Student: What is the target here, and where does the binder sit?

Tutor: The target is CheW from Nocardioides, an adaptor protein that helps link chemoreceptors to the kinase CheA in bacterial chemotaxis. The binder is an 82-residue minibinder. Its first helix, the loop after it and a later helix and loop lie over a patch of strands and loops on the target. That patch is largely greasy, with Val33, Leu35, Leu43 and Ile50, but it also offers an acid, Asp38, and exposed backbone at Ala36, Ile40 and Gly48. Each effect I report rests on a structure prediction model's score for the interface, and the structures are computed too; nothing is measured.

Student: Here are the two sequences we start from.
Target: MSQYCTFALDGHVFGVPVSSVQEVLRSQDLTVVPLAPDEIAGLLNLRGQIVTMLELRARLGLPPREPDAPSVNVVVKSPDGSAVSLVVDEIGDVLAPSRDAFEAPPDTVPASIRSLVTRVCKLDTHLMLLLDTERAVTSEGMS
Starting binder: MKVSLKQLLNFVRLILKYRPEYKKYPEIMLKYIIEAYKAGFFGEDDIEVTEKEALRAFEKIAKSDTDDVDELVDEFEKLLKQ

Predicted starting complex, target first:
Amino acid sequence: MSQYCTFALDGHVFGVPVSSVQEVLRSQDLTVVPLAPDEIAGLLNLRGQIVTMLELRARLGLPPREPDAPSVNVVVKSPDGSAVSLVVDEIGDVLAPSRDAFEAPPDTVPASIRSLVTRVCKLDTHLMLLLDTERAVTSEGMS
Amino acid sequence: MKVSLKQLLNFVRLILKYRPEYKKYPEIMLKYIIEAYKAGFFGEDDIEVTEKEALRAFEKIAKSDTDDVDELVDEFEKLLKQ
């Protein structure tokens, strides 16, 4: 039924629908113009298309990544046909959870994270937080 | 620099959208243009723009009364075509 591409941010597991993912890129495979640290981390040249890099840790109000820690770019499609690269800590597995594992985000999820999460999915030992990709990539509320 | 004008203007538009304060710092804008050029962002040869020409255009943008990104990019394009 629905499959989700998962990734990690500061120990939290997030997911986006696989249908939203254009591609996944490792940092050494990128052509990038970095900007000063902020929610918009830089610009990426993807086969002649200039794609905005969104640092999800900053967008979600999470602490910055450790210096020299690796990151992964998950390129997602916007409804208008443009692409945005989500900068995340680590790529996870593709999951297809059962419907009864989905529920509303609980109040214990911090407000900065919860504002960008549509649903949560109960996994064996943790939660998968479904990212609202459209809302996450909107410039309103950034910084 | 020999660049695709379309790609150069798109890059400038995105920088001013996400770092509107950089309008006031022409040398920072130029630094990013040079970095993007070296990284192959403007691959097709459409026009030739020297660093001097780009800097002068950004200096005039810095003095513009508007902060509308589309208007600033239109002005930048006109200045490059002089």

Student: The first trial pairs Arg19 to Glu, in the loop after helix 1, with Phe41 to Lys, in a later loop. Does the pair confer improved recognition of the target?

Tutor: No, recognition is predicted to worsen, so the starting design remains the incumbent. There, Arg19 forms a salt bridge with the target's Asp38 and its side chain hydrogen-bonds to the backbone of Ala36 and Ile40. Phe41 packs against a greasy group including Val33, Leu43 and Ile50. With both edits the model finds no trustworthy placement. A likely reason is charge: Glu would face Asp38, and Lys would enter a greasy pocket. The trial can't divide the blame.

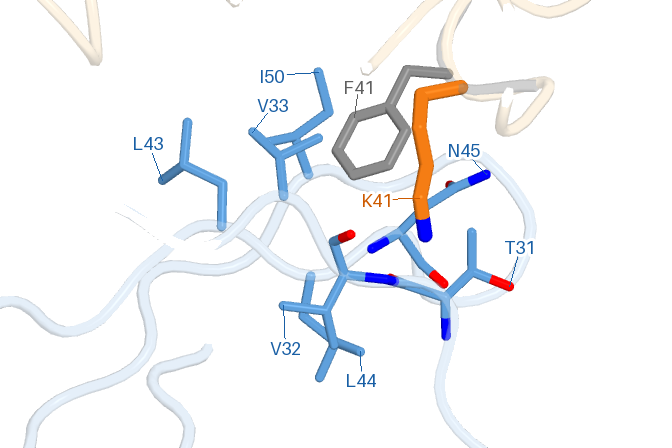
Binder edit Phe41 to Lys, laid onto the earlier pose, with the old side chain gray, the new one orange and target residues including Val33, Leu43 and Ile50 blue. In every panel, a dashed line is a polar contact in that particular model; the text goes by what most predictions agree on, which may be fewer bonds.

Student: Next come Leu14 to Asn, in the middle of helix 1, and Glu21 to Ser, in helix 2. Can I order them without worrying about losing binding?

Tutor: Yes, binding is predicted to hold steady, though with no gain the incumbent stays. Leu14 packs on the target's Leu43 and Ile50. Asn14 still touches both and adds a hydrogen bond to Thr52, which perhaps offsets the lost greasy surface. Position 21 has no steady contact either way. Elsewhere, Lys17 gains a salt bridge with Asp80, while Gly40 loses its backbone hydrogen bond to Asn45.

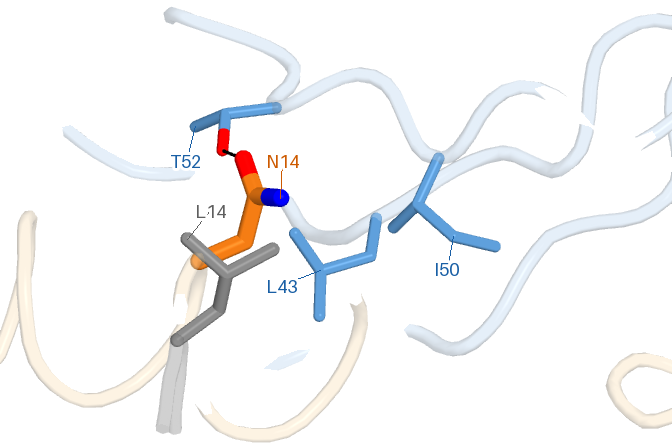
Binder edit Leu14 to Asn, beside target residues Leu43, Ile50 and Thr52.

Student: Categorise Gln7 to Leu with Asn10 to Gln, both in helix 1: affinity-enhancing, affinity-reducing or affinity-neutral?

Tutor: Affinity-neutral, by prediction, and the incumbent stays. Gln7 gives up a side-chain hydrogen bond to the backbone of Gly48; Leu7 packs on Gly48 and Ile50 instead. Asn10 only grazes Ile50, whereas Gln10 packs on it and hydrogen-bonds to its backbone. Against that, Ile15 loses its packing on Leu35 and Leu43. The gains and losses may roughly cancel.

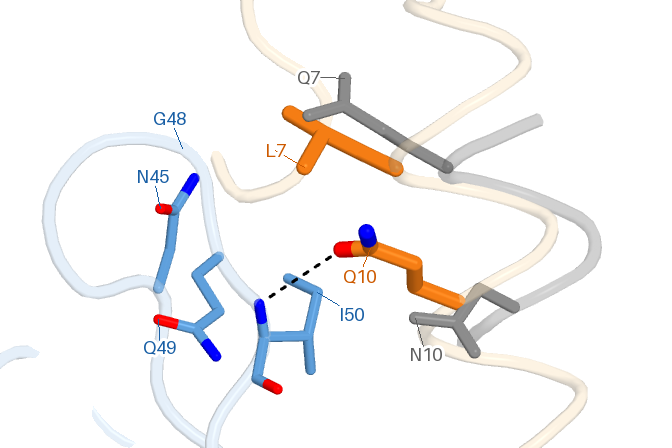
Binder edits Gln7 to Leu and Asn10 to Gln, near target residues Gly48 and Ile50.

Student: Now Phe11 to Met, in helix 1, together with Glu35 to Lys, in helix 3. Is recognition of the target improved?

Tutor: No, the prediction is that recognition worsens, and the incumbent is unchanged. Phe11 packs on Val33, Leu43 and Ile50, and Glu35 rests against Val33. The edited pair has no reliable pose, so its new contacts can't be read. Met is greasy but lacks the flat aromatic ring, which may matter here; the change of charge at 35 could equally contribute.

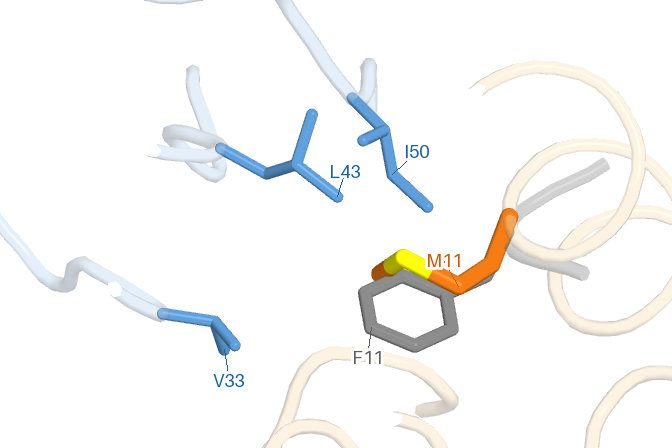
Binder edit Phe11 to Met, facing target residues Val33, Leu43 and Ile50.

Student: What if Leu14 to Asn returns, this time with Phe41 to Ile? Could I order that pair without fearing a loss of binding?

Tutor: No, binding is expected to drop, and the incumbent stays. The model no longer settles on a pose. Asn14 holds steady beside Glu21 to Ser, so suspicion leans towards Ile41, which is smaller than Phe and has no ring to fill the space around Val33, Leu43 and Ile50. That is only an inference, since the two edits may also interact.

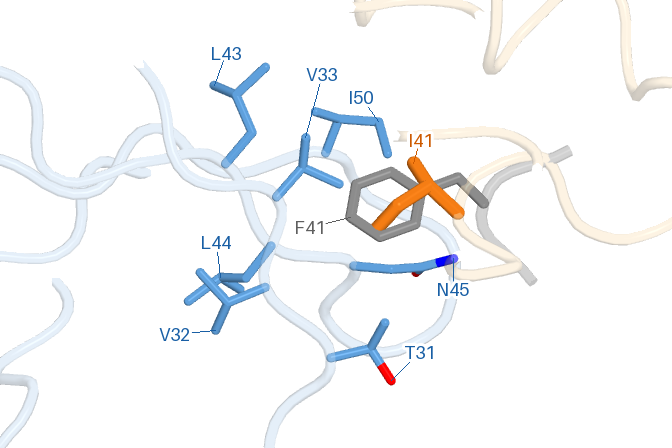
Binder edit Phe41 to Ile, among target residues including Thr31, Val33, Leu43 and Ile50.

Student: How would you categorise Phe11 to Asp with Glu35 to Arg: enhancing, reducing or neutral for affinity?

Tutor: Affinity-reducing, according to the prediction; neither edit is kept. Confidence in the pose is lost again. Asp11 would put a negative charge where Phe11 meets Val33, Leu43 and Ile50, a poor match in polarity. Arg35 replaces an acid with a base beside Val33, and its share of the loss is unknown.

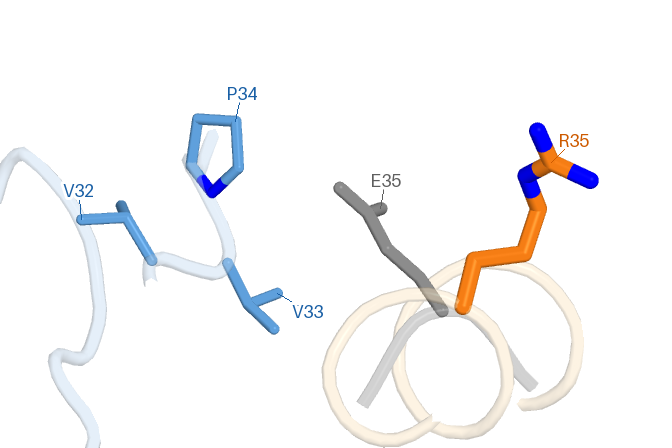
Binder edit Glu35 to Arg, laid onto the earlier pose, near target residues Val32, Val33 and Pro34.

Student: Then Tyr18 to Asp, at the end of helix 1, and its neighbour Arg19 to Met. Do these confer better recognition?

Tutor: No, recognition is predicted to worsen, and the incumbent holds. Tyr18 packs on Ile40 and Thr52, and Arg19 grips Asp38 and the nearby backbone. The edited pair yields no dependable pose. Met cannot form a salt bridge with Asp38, and Asp18 trades an aromatic ring for a charge. Either could hurt, and the trial doesn't separate them.

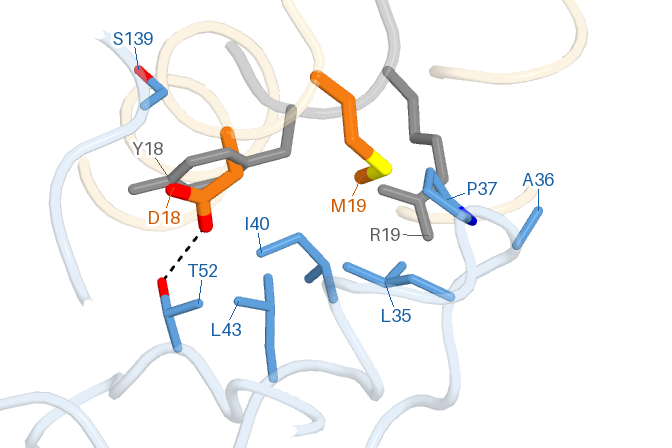
Binder edits Tyr18 to Asp and Arg19 to Met, near target residues Leu35, Ala36, Ile40 and Thr52.

Student: Suppose Gln7 to Leu comes back, now alongside Glu21 to Ser. Can I order this without worrying about binding?

Tutor: Yes, binding is predicted to improve, and this pair becomes the new incumbent. The contacts don't explain why. Gln7's hydrogen bond to the Gly48 backbone is gone, Leu7 makes only light contact with Gly48 and Ile50, and Ser21 has no steady contact. The credit belongs to the pair, not to either edit.

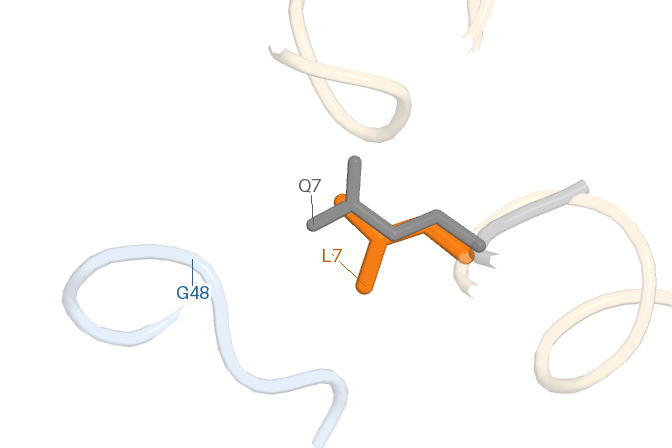
Binder edit Gln7 to Leu, beside the target's Gly48.

Student: From that new incumbent, categorise Leu7 to Met plus Phe41 to Val.

Tutor: Affinity-reducing, with a large predicted drop, so Leu7 and Phe41 stay. No confident arrangement survives. Leu7 has little contact to lose, while Phe41 touches seven target residues, from Thr31 to Ile50. Val is greasy but much smaller, so lost packing at 41 is a reasonable suspect, though not an isolated one.

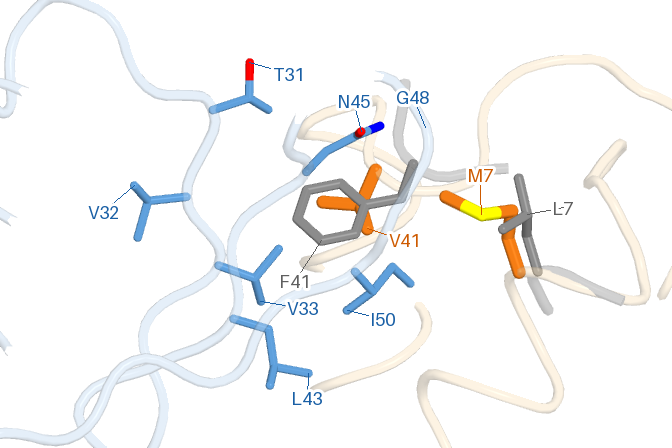
Binder edits Leu7 to Met and Phe41 to Val, near target residues Val33, Leu43, Gly48 and Ile50.

Student: Leu14 to Asn appears once more, with Ile28 to Leu in helix 3. Does this combination improve recognition?

Tutor: Yes, recognition is predicted to improve, and both edits join the incumbent. Asn14 keeps its packing on Leu43 and Ile50 and hydrogen-bonds to Thr52. Position 28 has no steady contact before or after. Leu7 now packs properly on Gly48 and Ile50, and Asn10 on Ile50, though Ile15 and Tyr32 each lose a contact. The added hydrogen bond is a plausible help, but the pair shares the credit.

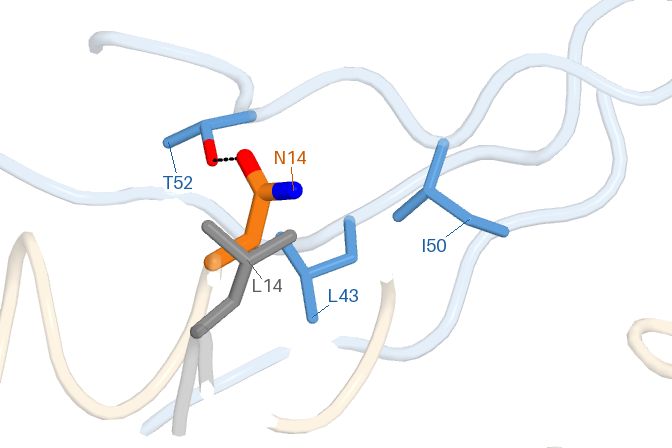
Binder edit Leu14 to Asn, with target residues Leu43, Ile50 and Thr52.

Student: Here is a single edit, Tyr22 to Met in helix 2. Is it safe to order?

Tutor: No, binding likely drops in the prediction, and Tyr22 stays. Tyr22 itself only brushes Ala36, and Met22 has no steady contact. The larger change is at Tyr18, which loses its hydrogen bond to the Val137 backbone and its packing on Leu54 and Met142. So the harm appears to be indirect, although the contacts don't show how it travels.

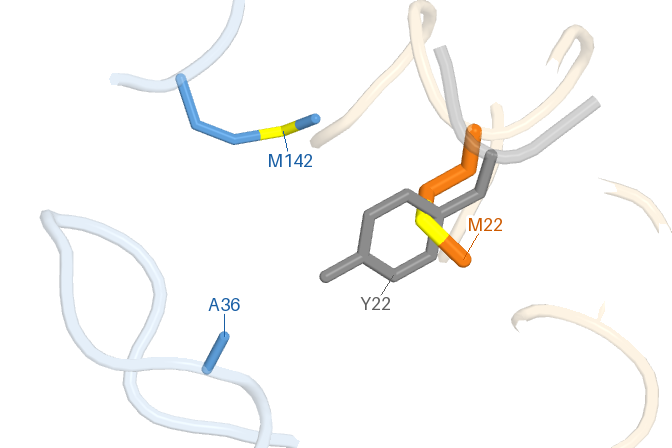
Binder edit Tyr22 to Met, near target residues Ala36 and Met142.

Student: Categorise Asn10 to Asp with Lys17 to Arg, both in helix 1.

Tutor: Affinity-neutral, by prediction, so neither is carried forward. Asp10 still packs on Ile50. Arg17 loses the salt bridge that Lys17 makes with Asp80 and only skims Ser139. Arg is also positively charged, so charge alone doesn't explain that loss. The steady result suggests that this salt bridge is not decisive.

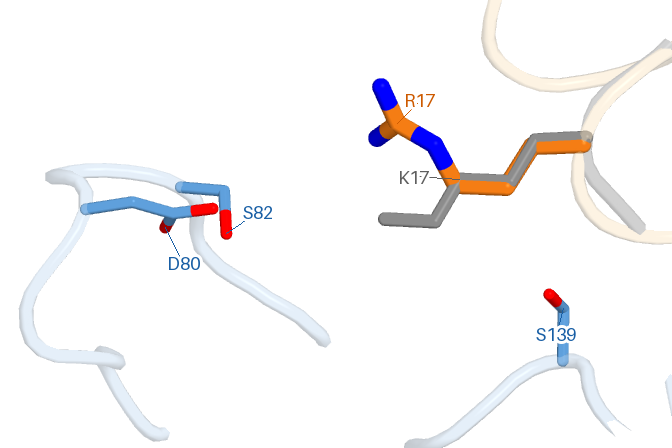
Binder edit Lys17 to Arg, near target residues Asp80 and Ser139.

Student: Do Arg19 to Phe and Phe41 to Ser, taken together, confer improved recognition?

Tutor: No, recognition is predicted to worsen by a large margin, and the incumbent remains. The pose can no longer be trusted. Phe19 has no charge to pair with Asp38, and Ser41 is small and polar where Phe41 meets Val33 and Leu43. Both losses make chemical sense, but their shares can't be told apart.

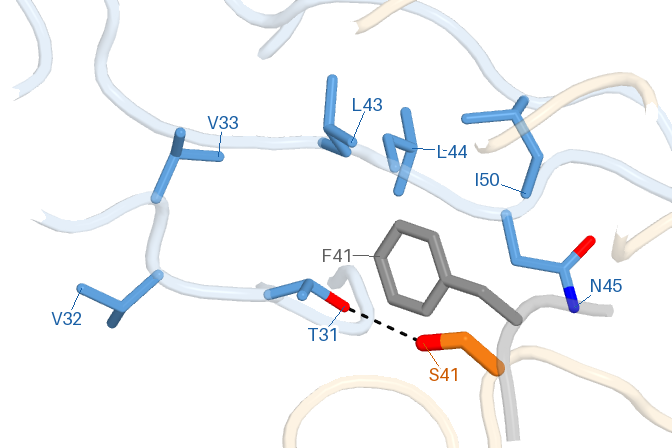
Binder edit Phe41 to Ser, among target residues including Val33, Leu43, Leu44 and Asn45.

Student: And Leu7 to Gln with Asn14 to Phe? Would binding survive?

Tutor: Probably not: a large drop is predicted, and both edits are dropped. No clear pose emerges. Gln7 gives up greasy surface facing Ile50. Phe14 is bulkier than Asn and cannot make its side-chain hydrogen bond to Thr52. Since Gln7 is present in the starting design, Phe14 looks the more suspect, but that remains a guess.

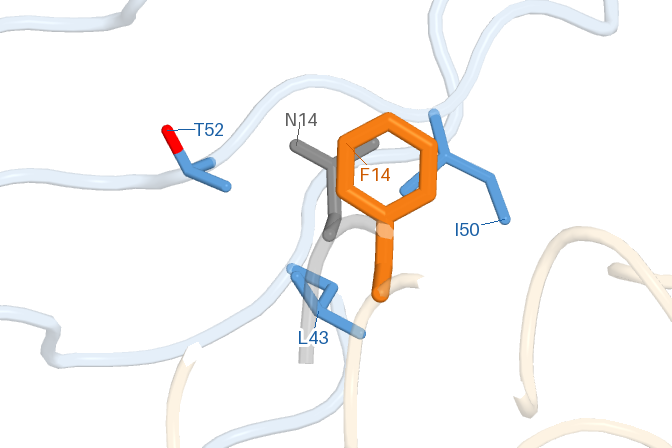
Binder edit Asn14 to Phe, beside target residues Leu43, Ile50 and Thr52.

Student: Which category fits Leu7 to Lys plus Phe41 to Trp?

Tutor: Affinity-reducing, and strongly so in the prediction; the incumbent stays. The model gives no firm placement. Lys7 brings a charge to the surface near Ile50, while Trp41 keeps an aromatic ring but is larger than Phe, so it may not fit. The trial can't say which edit matters more.

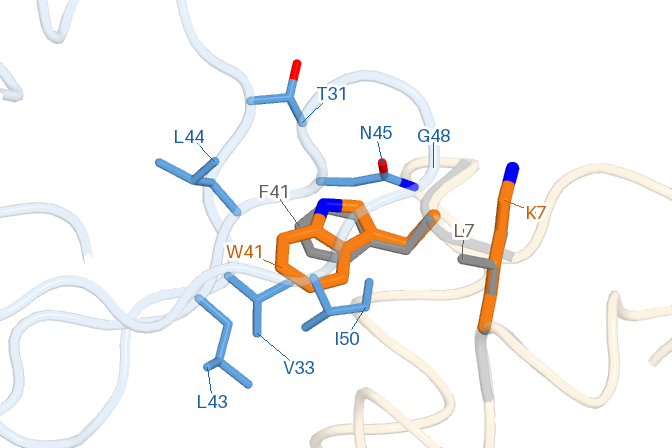
Binder edits Leu7 to Lys and Phe41 to Trp, laid onto the earlier pose, near target residues Val33, Leu43, Gly48 and Ile50.

Student: Tyr18 to Phe alone removes just a hydroxyl group. Does it help recognition?

Tutor: No, recognition is predicted to worsen, and Tyr18 stays. In the incumbent, Tyr18 hydrogen-bonds to the Val137 backbone and packs on Ile40, Thr52, Leu54, Ser139 and Met142. Phe18 keeps only Ile40 and Thr52, and Lys17 loses its salt bridge with Asp80. Without the hydroxyl, Phe can't make that hydrogen bond, which probably accounts for part of the loss.

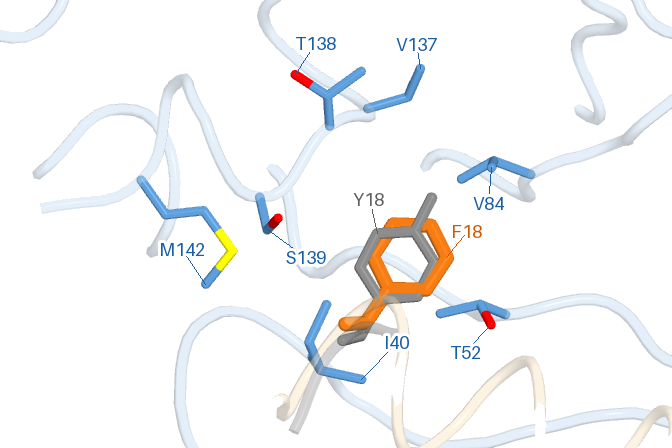
Binder edit Tyr18 to Phe, near target residues Ile40, Thr52, Val137 and Met142.

Student: Can I order Asn10 to Gln by itself without worrying?

Tutor: Yes, binding is predicted to improve, and Gln10 enters the incumbent. It keeps the packing on Ile50 and adds a side-chain hydrogen bond to that residue's backbone. Pro20 also gains contact with Ser143. Gln's longer side chain may be what allows the extra bond. The edit stands alone, so the predicted gain is its own in this background.

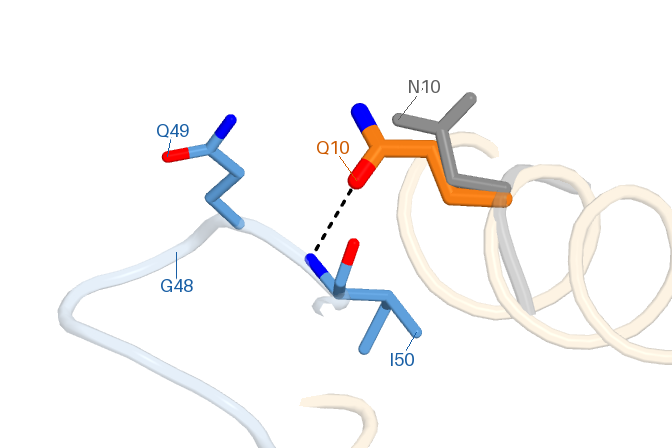
Binder edit Asn10 to Gln, near target residues Gly48 and Ile50.

Student: Leu7 to Lys now comes as a single edit. How do you categorise it?

Tutor: Affinity-reducing, by prediction, and Leu7 stays. Lys7 still packs on Gly48 but loses Ile50. Gln10 loses its hydrogen bond to the Ile50 backbone, although Asn14 gains one there. A charged side chain is a poorer partner for Ile50 than a greasy one, which probably explains some of the drop.

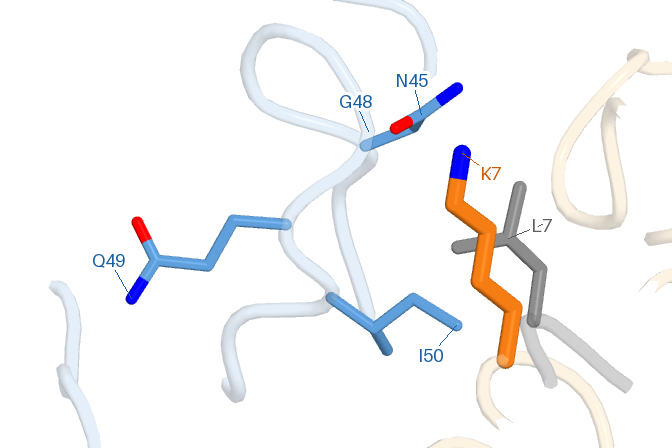
Binder edit Leu7 to Lys, near target residues Gly48 and Ile50.

Student: Tyr25 to Met, in the loop before helix 3, is paired with Phe41 to Ile. Is recognition improved?

Tutor: Yes, recognition is predicted to improve, and both edits enter the incumbent. The contacts don't explain it. Ile41 keeps Thr31, Val33, Leu44, Asn45 and the backbone hydrogen bond to Asn45, but loses Val32 and Leu43. Arg19 loses some contacts too, and position 25 touches nothing steadily. Ile41 accompanied a loss earlier, so its effect seems to depend on the rest of the design.

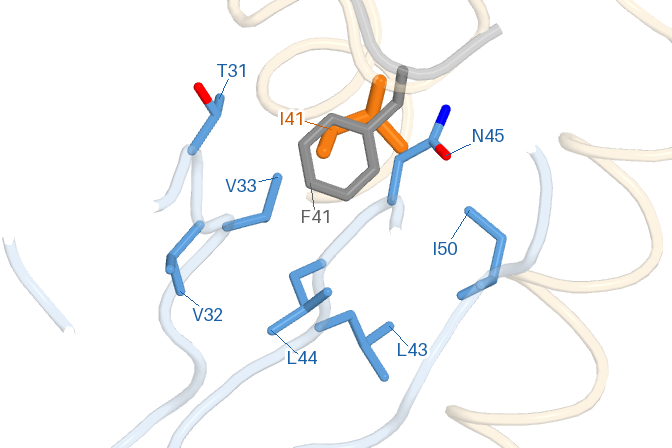
Binder edit Phe41 to Ile, near target residues Thr31, Val33, Leu44 and Asn45.

Student: So which design is best overall?

Tutor: The current incumbent, which is predicted to be far better than the start. It carries Gln7 to Leu, Asn10 to Gln, Leu14 to Asn, Glu21 to Ser, Tyr25 to Met, Ile28 to Leu and Phe41 to Ile.
Final binder: MKVSLKLLLQFVRNILKYRPSYKKMPELMLKYIIEAYKAGIFGEDDIEVTEKEALRAFEKIAKSDTDDVDELVDEFEKLLKQ

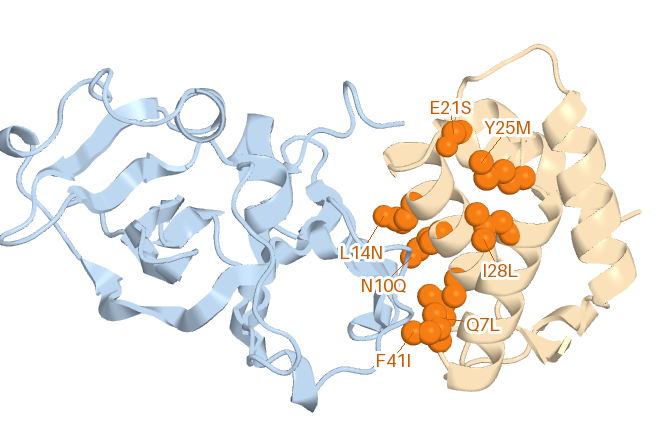
The whole final complex, with the target pale blue, the binder pale orange and the side chains that differ from the start shown as orange spheres.

Student: What does this target want from a binder?

Tutor: The predictions favor a helix 1 that mixes greasy and polar side chains. Position 7 favors Leu near Gly48 and Ile50; Lys there is unfavorable even alone. Position 10 favors Gln, which can both pack on Ile50 and hydrogen-bond to its backbone. Position 14 suits Asn, which reaches Thr52, though its gain comes with a partner edit and it fares badly in one pairing. At 18, keep Tyr, because removing the hydroxyl alone is costly.

Phe11 is best left in place against Val33, Leu43 and Ile50, and Arg19 against Asp38. Every replacement tried at either position fares worse, but always with a second edit, so those lessons are less certain. Tyr22 is worth keeping despite its faint contact.

Position 41 needs a greasy side chain of the right size. Lys, Ser, Val and Trp all appear in losing pairs, while Ile loses in one background and gains in another. Avoid placing charge against the greasy patch, and avoid giving up the positive charge that faces Asp38. Whether any of these designs truly binds remains unknown until someone tests it.